# Substitutions in a minibinder against a PadR family regulator

Target, a PadR family transcriptional regulator from Bacillaceae: MENSNDKFVNQLKKGLFELCILLILKKKDTYGYEINKRLNDLPLFGVSEGAIYPVLKRLVSYDYVNTYWVENEVGPARKYYSITKLGESLIDERMETFQLLFHSVSILKKECES

Starting minibinder: SESEEEKEELKAMAENLLNMLEEAIKEGDKEEAEQAMKQLIRVIMMDPELAKEVGERLARFKAEQ

Predicted structure:
Amino acid sequence: MENSNDKFVNQLKKGLFELCILLILKKKDTYGYEINKRLNDLPLFGVSEGAIYPVLKRLVSYDYVNTYWVENEVGPARKYYSITKLGESLIDERMETFQLLFHSVSILKKECES
Amino acid sequence: SESEEEKEELKAMAENLLNMLEEAIKEGDKEEAEQAMKQLIRVIMMDPELAKEVGERLARFKAEQ
Repeated sequence: MENSNDKFVNQLKKGLFELCILLILKKKDTYGYEINKRLNDLPLFGVSEGAIYPVLKRLVSYDYVNTYWVENEVGPARKYYSITKLGESLIDERMETFQLLFHSVSILKKECES
Repeated sequence: SESEEEKEELKAMAENLLNMLEEAIKEGDKEEAEQAMKQLIRVIMMDPELAKEVGERLARFKAEQ
């Protein structure tokens, strides 16, 4: 049976997948397999590649991310994702919001300490 | 190994291309569907063992349309 902390973690990370993907793409353009590998190397963010595709599609639909195909001499082409300026602005907004949420919880916890 | 990692990547590529193809068909995006199918065929040519799995998924998708 999944413990209660696993359920808590799953709820938290649903809102953060977009942010993590945008941060990965801010470092460099890449494709879905590499995005999935990067997320699975992070604590708590393991996920199937099938779960990533809807998030990537949504980011593209809102113009936070562009796509382009990269041909290979051997094997299939790969669909690369590239963050836009709008996507970079979303990172800044989401990071600020996340920090404010943590601050709010910290205020309440601090009130418990004396 | 490099060979096992390459097969893992090809399997992941096939799954991703199937997701793209299915979504493109639902949305009527003919150009994206053709591109996804083209690349899916290339994956199968590099790893023919994927052909059965891919074919079964496409058959299920078609039946659900």

The site on the target includes helical residues (Gly32, Tyr33, Tyr53, Pro54 and Lys57), strand residues (Trp69, Arg78 and Lys79) and loop residues (Tyr31, Glu49, Glu71 and Gly75 to Ala77). The binder meets this mixture of rings and charges mainly with its first two helices. All structures and outcomes here come from computational models, and none has been checked by experiment.

Each mutant is made from, and compared with, the parent sequence, meaning the best design so far.

1. After Ala12Asn, the binder is predicted to bind more loosely. Ala12, in the binder's first helix, rests against target Tyr33. The mutant cannot be placed reliably on the target, so there are no new contacts to explain the loss. A larger, polar side chain may be hard to accommodate in this setting. The parent sequence keeps alanine.

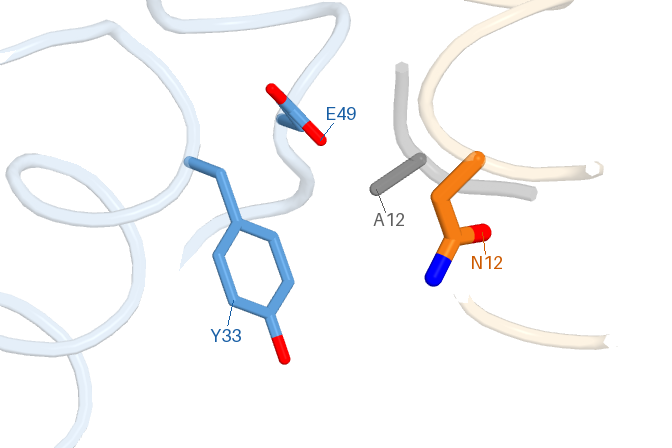
Ala12Asn near target Tyr33 and Glu49, with the old side chain in gray, the new one in orange and target residues in blue. Dashes in these pictures mark polar contacts in a single prediction; some don't hold up in repeat predictions, and the text doesn't count them.

2. As I read the prediction, Glu9Leu is a large loss for binding. Glu9, in the first helix, hydrogen-bonds to target Tyr31, lies against Tyr33 and forms a salt bridge with Arg78. The mutant has no dependable modelled arrangement. Leucine can supply neither polar interaction, which plausibly accounts for the loss, and Glu9 stays.

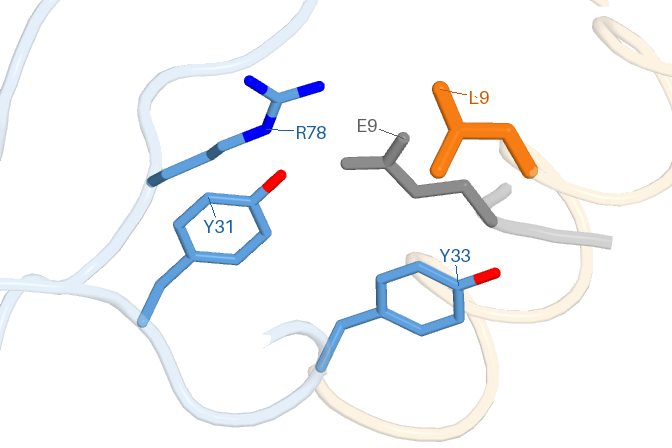
Glu9Leu with target Tyr31, Tyr33 and Arg78.

3. The Ala24Ser mutant shows essentially unchanged predicted binding. Neither side chain at this first-helix position keeps a contact with the target, so the added hydroxyl has no evident partner there. Binder Leu17 loses touch with target Trp69 at no apparent cost. Serine is not carried forward.

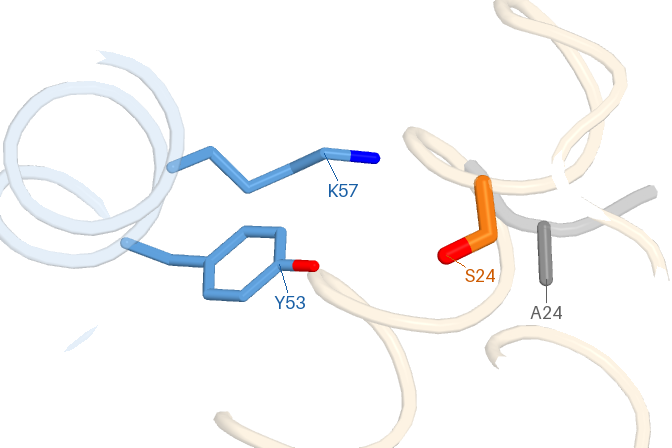
Ala24Ser with target Tyr53 and Lys57.

4. The Glu23Arg mutant's computed affinity appears far lower than that of the parent sequence. Glu23, in the first helix, lies alongside target Lys57 and forms a salt bridge with it. Arginine would turn that attraction into repulsion, although this is an inference because the mutant settles into no convincing bound position. Glutamate is retained.

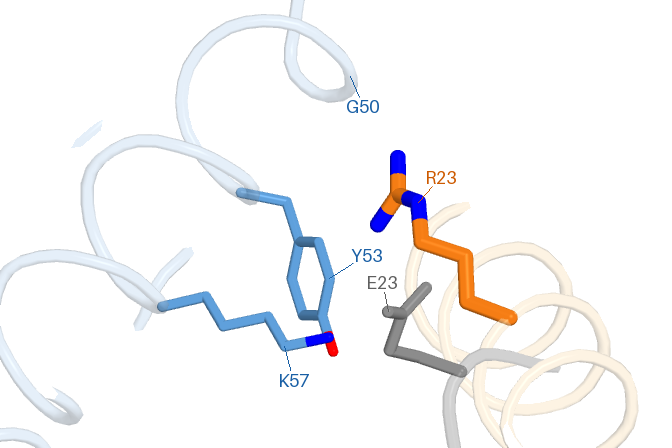
Glu23Arg with target Gly50, Tyr53 and Lys57.

5. After Leu17Phe, the binder is expected to bind much as before. Leu17, in the first helix, touches target Trp69, and the larger phenylalanine also reaches Pro76. Binder Leu10 and Arg42 gain contacts with target Pro76 and Gly75, respectively, while binder Gln39 loses Pro76. The packing seems to be redistributed without net benefit, and leucine stays.

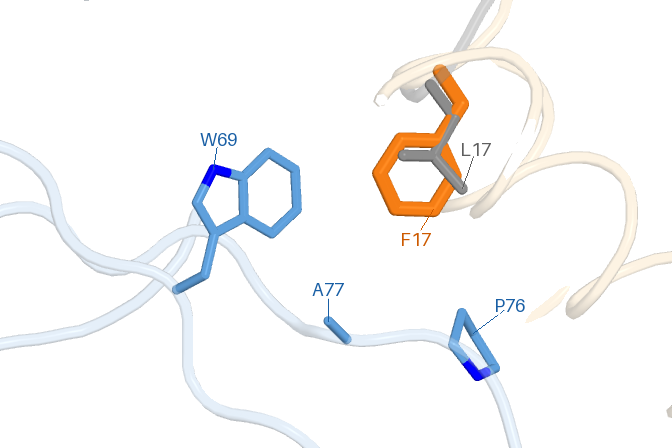
Leu17Phe with target Trp69, Pro76 and Ala77.

6. The way I see it, Asn16Asp is a gain for predicted binding. Asn16, in the first helix, only grazes target Glu49 and Tyr53. Aspartate nestles against target Gly32, Tyr33 and Tyr53, with hydrogen bonds to Tyr53 and the backbone of Tyr33. The two side chains are similar in size, so the carboxylate's strength as a hydrogen-bond acceptor is the likely advantage.

   The gain comes even though binder Glu9 lets go of target Tyr31 and Tyr33, and binder Glu27 loses its salt bridge with target Lys57. Binder Leu10 now meets target Pro76, and binder Glu15 approaches the like-charged target Glu49. Asp16 enters the parent sequence.

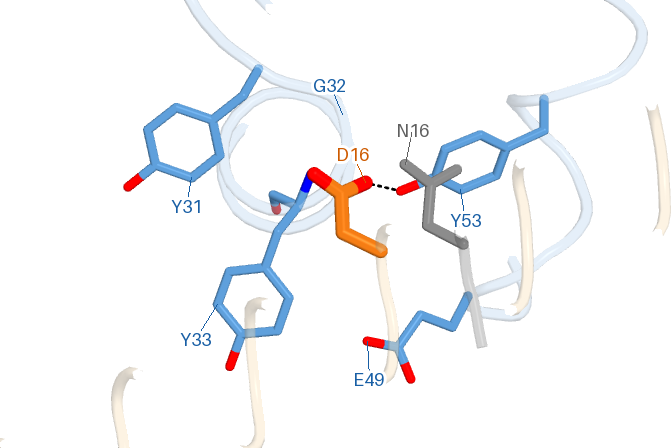
Asn16Asp with target Gly32, Tyr33, Glu49 and Tyr53.

7. The Asp16Ile mutant shows reduced binding in the model. Isoleucine touches target Gly32 and Glu49, but its hydrocarbon side chain cannot hydrogen-bond to Tyr53 or the Tyr33 backbone. Binder Glu9 recovers target Tyr31 and Tyr33, and binder Glu5 pairs with target Lys37, apparently without making up the difference. Asp16 remains.

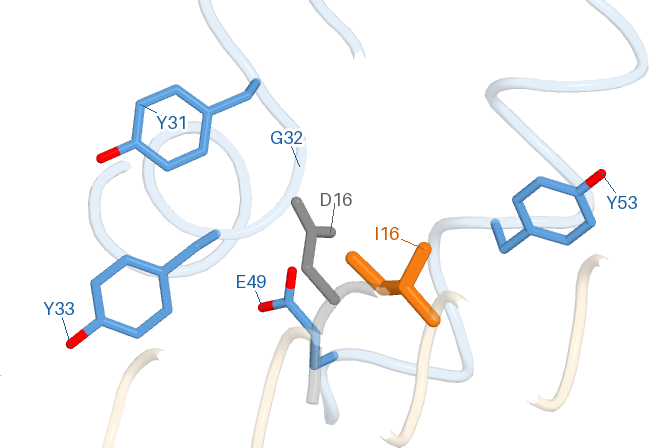
Asp16Ile with target Gly32, Tyr33, Glu49 and Tyr53.

8. Seemingly, the Asp16Thr mutant's predicted affinity is lower than that of the parent sequence. Threonine hydrogen-bonds to target Glu49 but gives up aspartate's contacts with Gly32, Tyr33 and Tyr53. Binder Glu5 and Glu9 make the same gains as with isoleucine. Taken with asparagine, this suggests that polarity alone is insufficient and that the site prefers a carboxylate. Aspartate is kept.

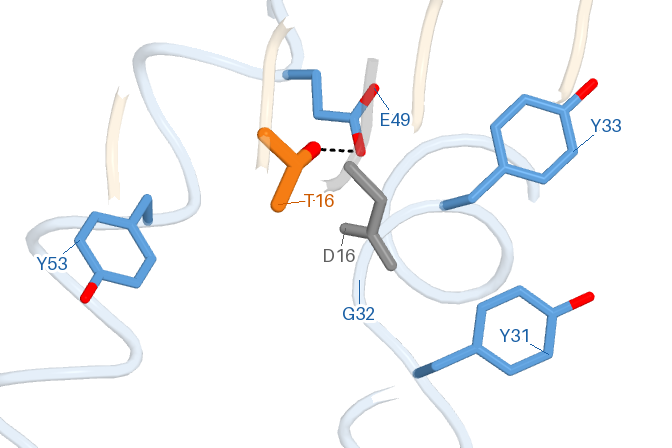
Asp16Thr with target Gly32, Tyr33, Glu49 and Tyr53.

9. After Glu27Phe, the binder is predicted to bind about as well as before. In the current parent sequence, Glu27, late in the first helix, leans on target Lys57 without a salt bridge. Phenylalanine does the same, so this contact seems to tolerate very different chemistry. The substitution is not adopted.

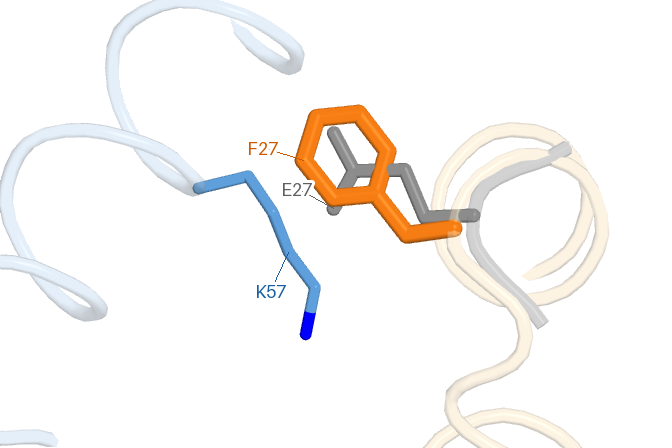
Glu27Phe with target Lys57.

10. I read Glu32Gln as a loss for modelled binding. Glu32, in the binder's second helix, forms a salt bridge with Lys79 on a target strand. Glutamine has nearly the same shape and still hydrogen-bonds to that lysine, which points to the negative charge as the useful feature. Glu32 stays.

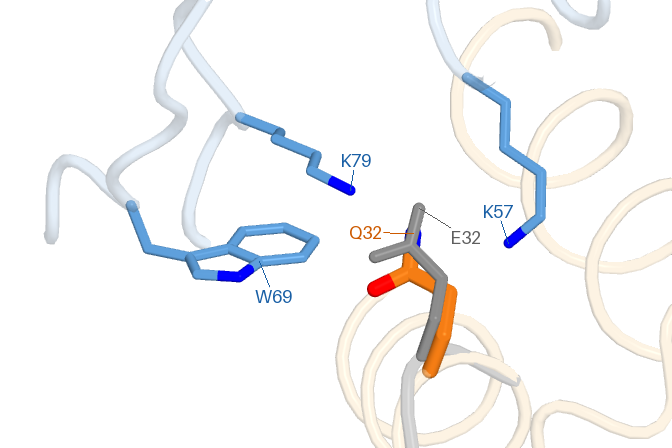
Glu32Gln with target Lys57, Trp69 and Lys79.

11. The Glu23Asp mutant shows weaker predicted binding. Glu23 now lies across target Tyr53, Pro54 and Lys57. Aspartate preserves the charge and the contacts with Tyr53 and Pro54, but loses Lys57. It is one methylene shorter, so reach probably matters along with charge. The parent sequence is unchanged.

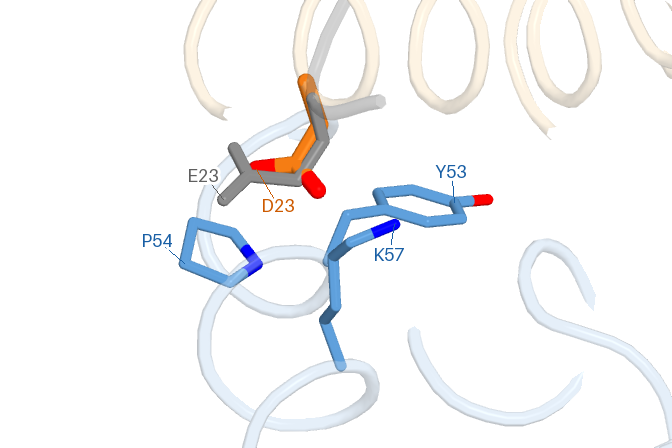
Glu23Asp with target Tyr53, Pro54 and Lys57.

12. The Ala12Asn mutant's computed affinity appears higher than that of the current parent sequence. Asparagine keeps alanine's contact with target Tyr33 and adds a hydrogen bond to Arg78, a plausible source of the gain. The same substitution is unfavorable in mutant 1, and the only difference between the two backgrounds is Asn16Asp. Perhaps Asp16 seats the helix so that the amide can find its partner. Asn12 is carried forward, illustrating how an outcome can depend on a neighboring residue.

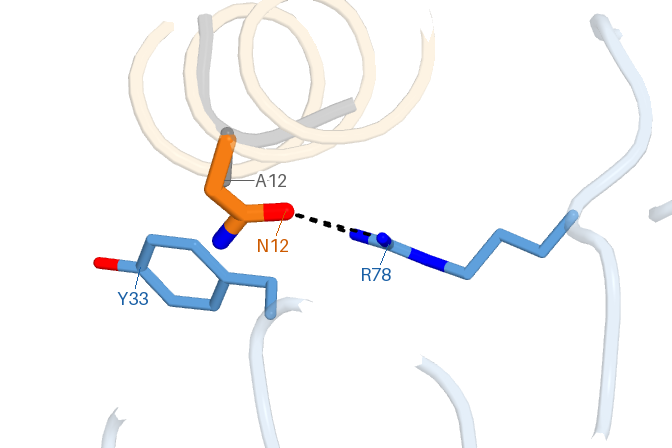
Ala12Asn with target Tyr33 and Arg78.

13. After Glu23Arg in this new parent sequence, the binder is expected to bind more loosely. Arginine touches target Pro54 and Lys57 but loses glutamate's contact with Tyr53. It also brings a positive charge to the lysine, which could explain why it fares poorly in both backgrounds. Glu23 is retained.

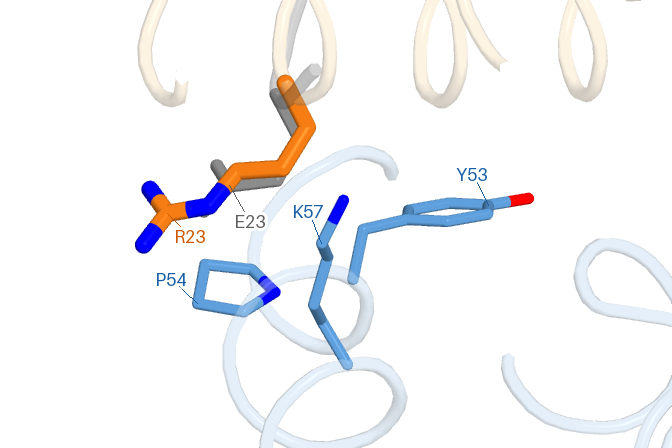
Glu23Arg with target Tyr53, Pro54 and Lys57.

14. As I see it, Met20Ile is a predicted gain for binding. Met20, in the first helix, touches target Tyr53, Trp69 and Lys79. Isoleucine gives up Trp69 while keeping the others. Around it, binder Asp16 gains packing against target Tyr53, binder Asn19 hydrogen-bonds to target Glu49, and binder Glu32 settles against target Lys79. The shorter, less flexible side chain may let these neighbors fit more closely. Ile20 joins the parent sequence.

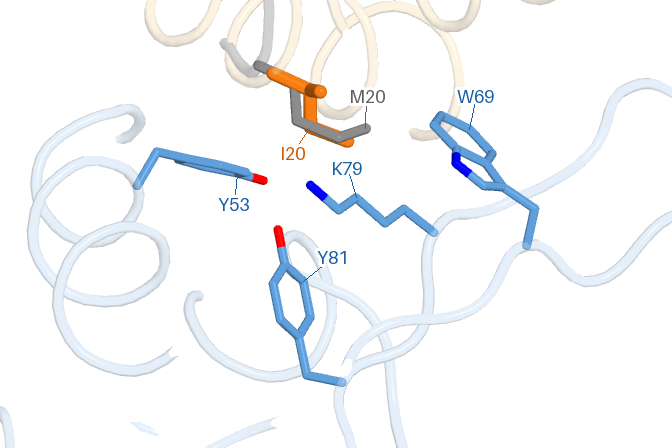
Met20Ile with target Tyr53, Trp69, Lys79 and Tyr81.

15. The Glu15Ile mutant shows about the same computed binding. Glu15, in the first helix, sits against target Glu49, placing like charges close together. Isoleucine removes that pairing, keeps the contact and also reaches target Tyr33. These changes look helpful, so the contacts do not explain the flat result. Glu15 stays.

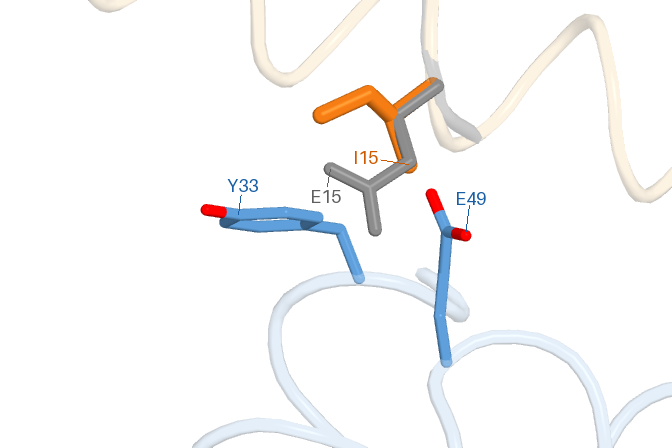
Glu15Ile with target Tyr33 and Glu49.

16. Compared with the parent sequence, the Val43Glu mutant seems to have far lower predicted affinity. Val43, in the second helix, rests on target Pro76. Glutamate still touches the proline and binder Gln39 gains contact with it, but binder Arg42 and Met46 both lose theirs. The likely costs are partial burial of a charge against a nonpolar ring and disturbance of the surrounding packing. Valine is kept.

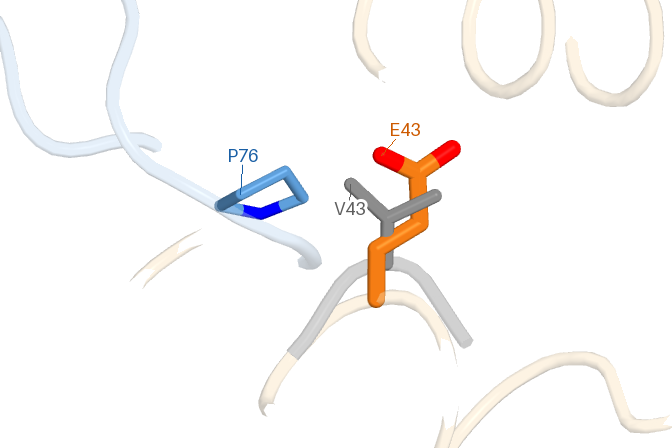
Val43Glu with target Pro76.

17. After Glu15Lys, the binder is predicted to bind much as before. Lysine touches target Glu49, as glutamate does, but forms no salt bridge despite its opposite charge. Binder Asn19 also loses its hydrogen bond to Glu49. Together with the isoleucine result, this suggests that charge at position 15 matters little. Lysine is not adopted.

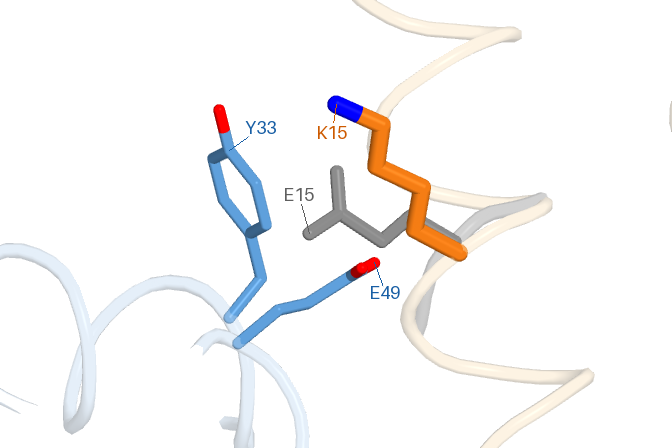
Glu15Lys with target Tyr33 and Glu49.

18. The way I read the model, Leu10His is a non-event for binding. Leu10, in the first helix, touches target Pro76, whereas histidine makes no lasting contact with the target. Binder Gln39 picks up the proline, so the leucine contact may be either minor or compensated. The parent sequence keeps Leu10.

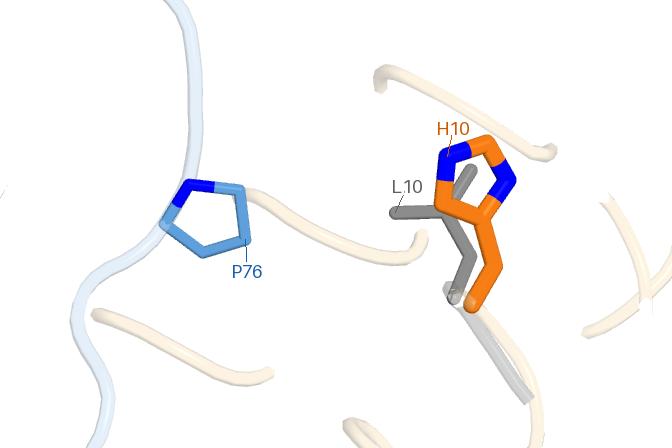
Leu10His with target Pro76.

The best design carries Ala12Asn, Asn16Asp and Met20Ile. It is predicted to bind far better than the starting minibinder, and its interface is modelled with confidence.

Final sequence: SESEEEKEELKNMAEDLLNILEEAIKEGDKEEAEQAMKQLIRVIMMDPELAKEVGERLARFKAEQ

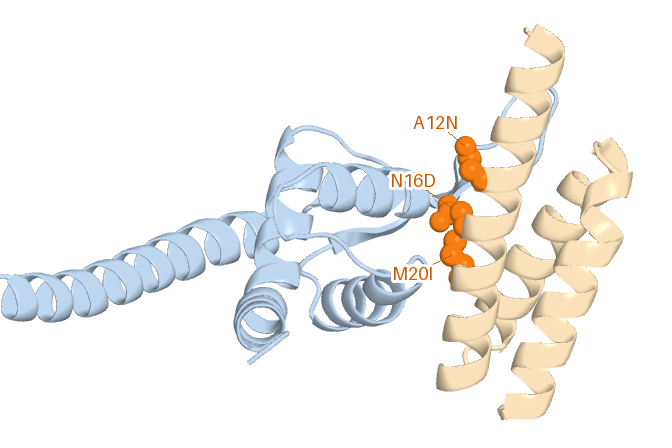
The final complex, with the target in pale blue, the binder in pale orange and the side chains from Ala12Asn, Asn16Asp and Met20Ile as orange spheres.

Against this target, the predictions favor a first helix anchored by aspartate at position 16. In the final complex, it hydrogen-bonds to target Tyr53 and the Tyr33 backbone and also forms a salt bridge with Arg78. With that aspartate present, asparagine is favored at position 12, where it reaches the same arginine. Position 20 does better with compact, branched isoleucine than with methionine against target Tyr53 and Lys79.

Around this center, the predictions favor glutamates at binder positions 9, 23 and 32, facing target Arg78, Lys57 and Lys79, respectively, and nonpolar valine at position 43 against target Pro76. They disfavor replacing the acids at 9, 16 or 32 with neutral residues, shortening the acid or reversing the charge at 23, and placing an acid at 43. Binder positions 10, 15, 17, 24 and 27 tolerate the substitutions tried, with no predicted gain in binding.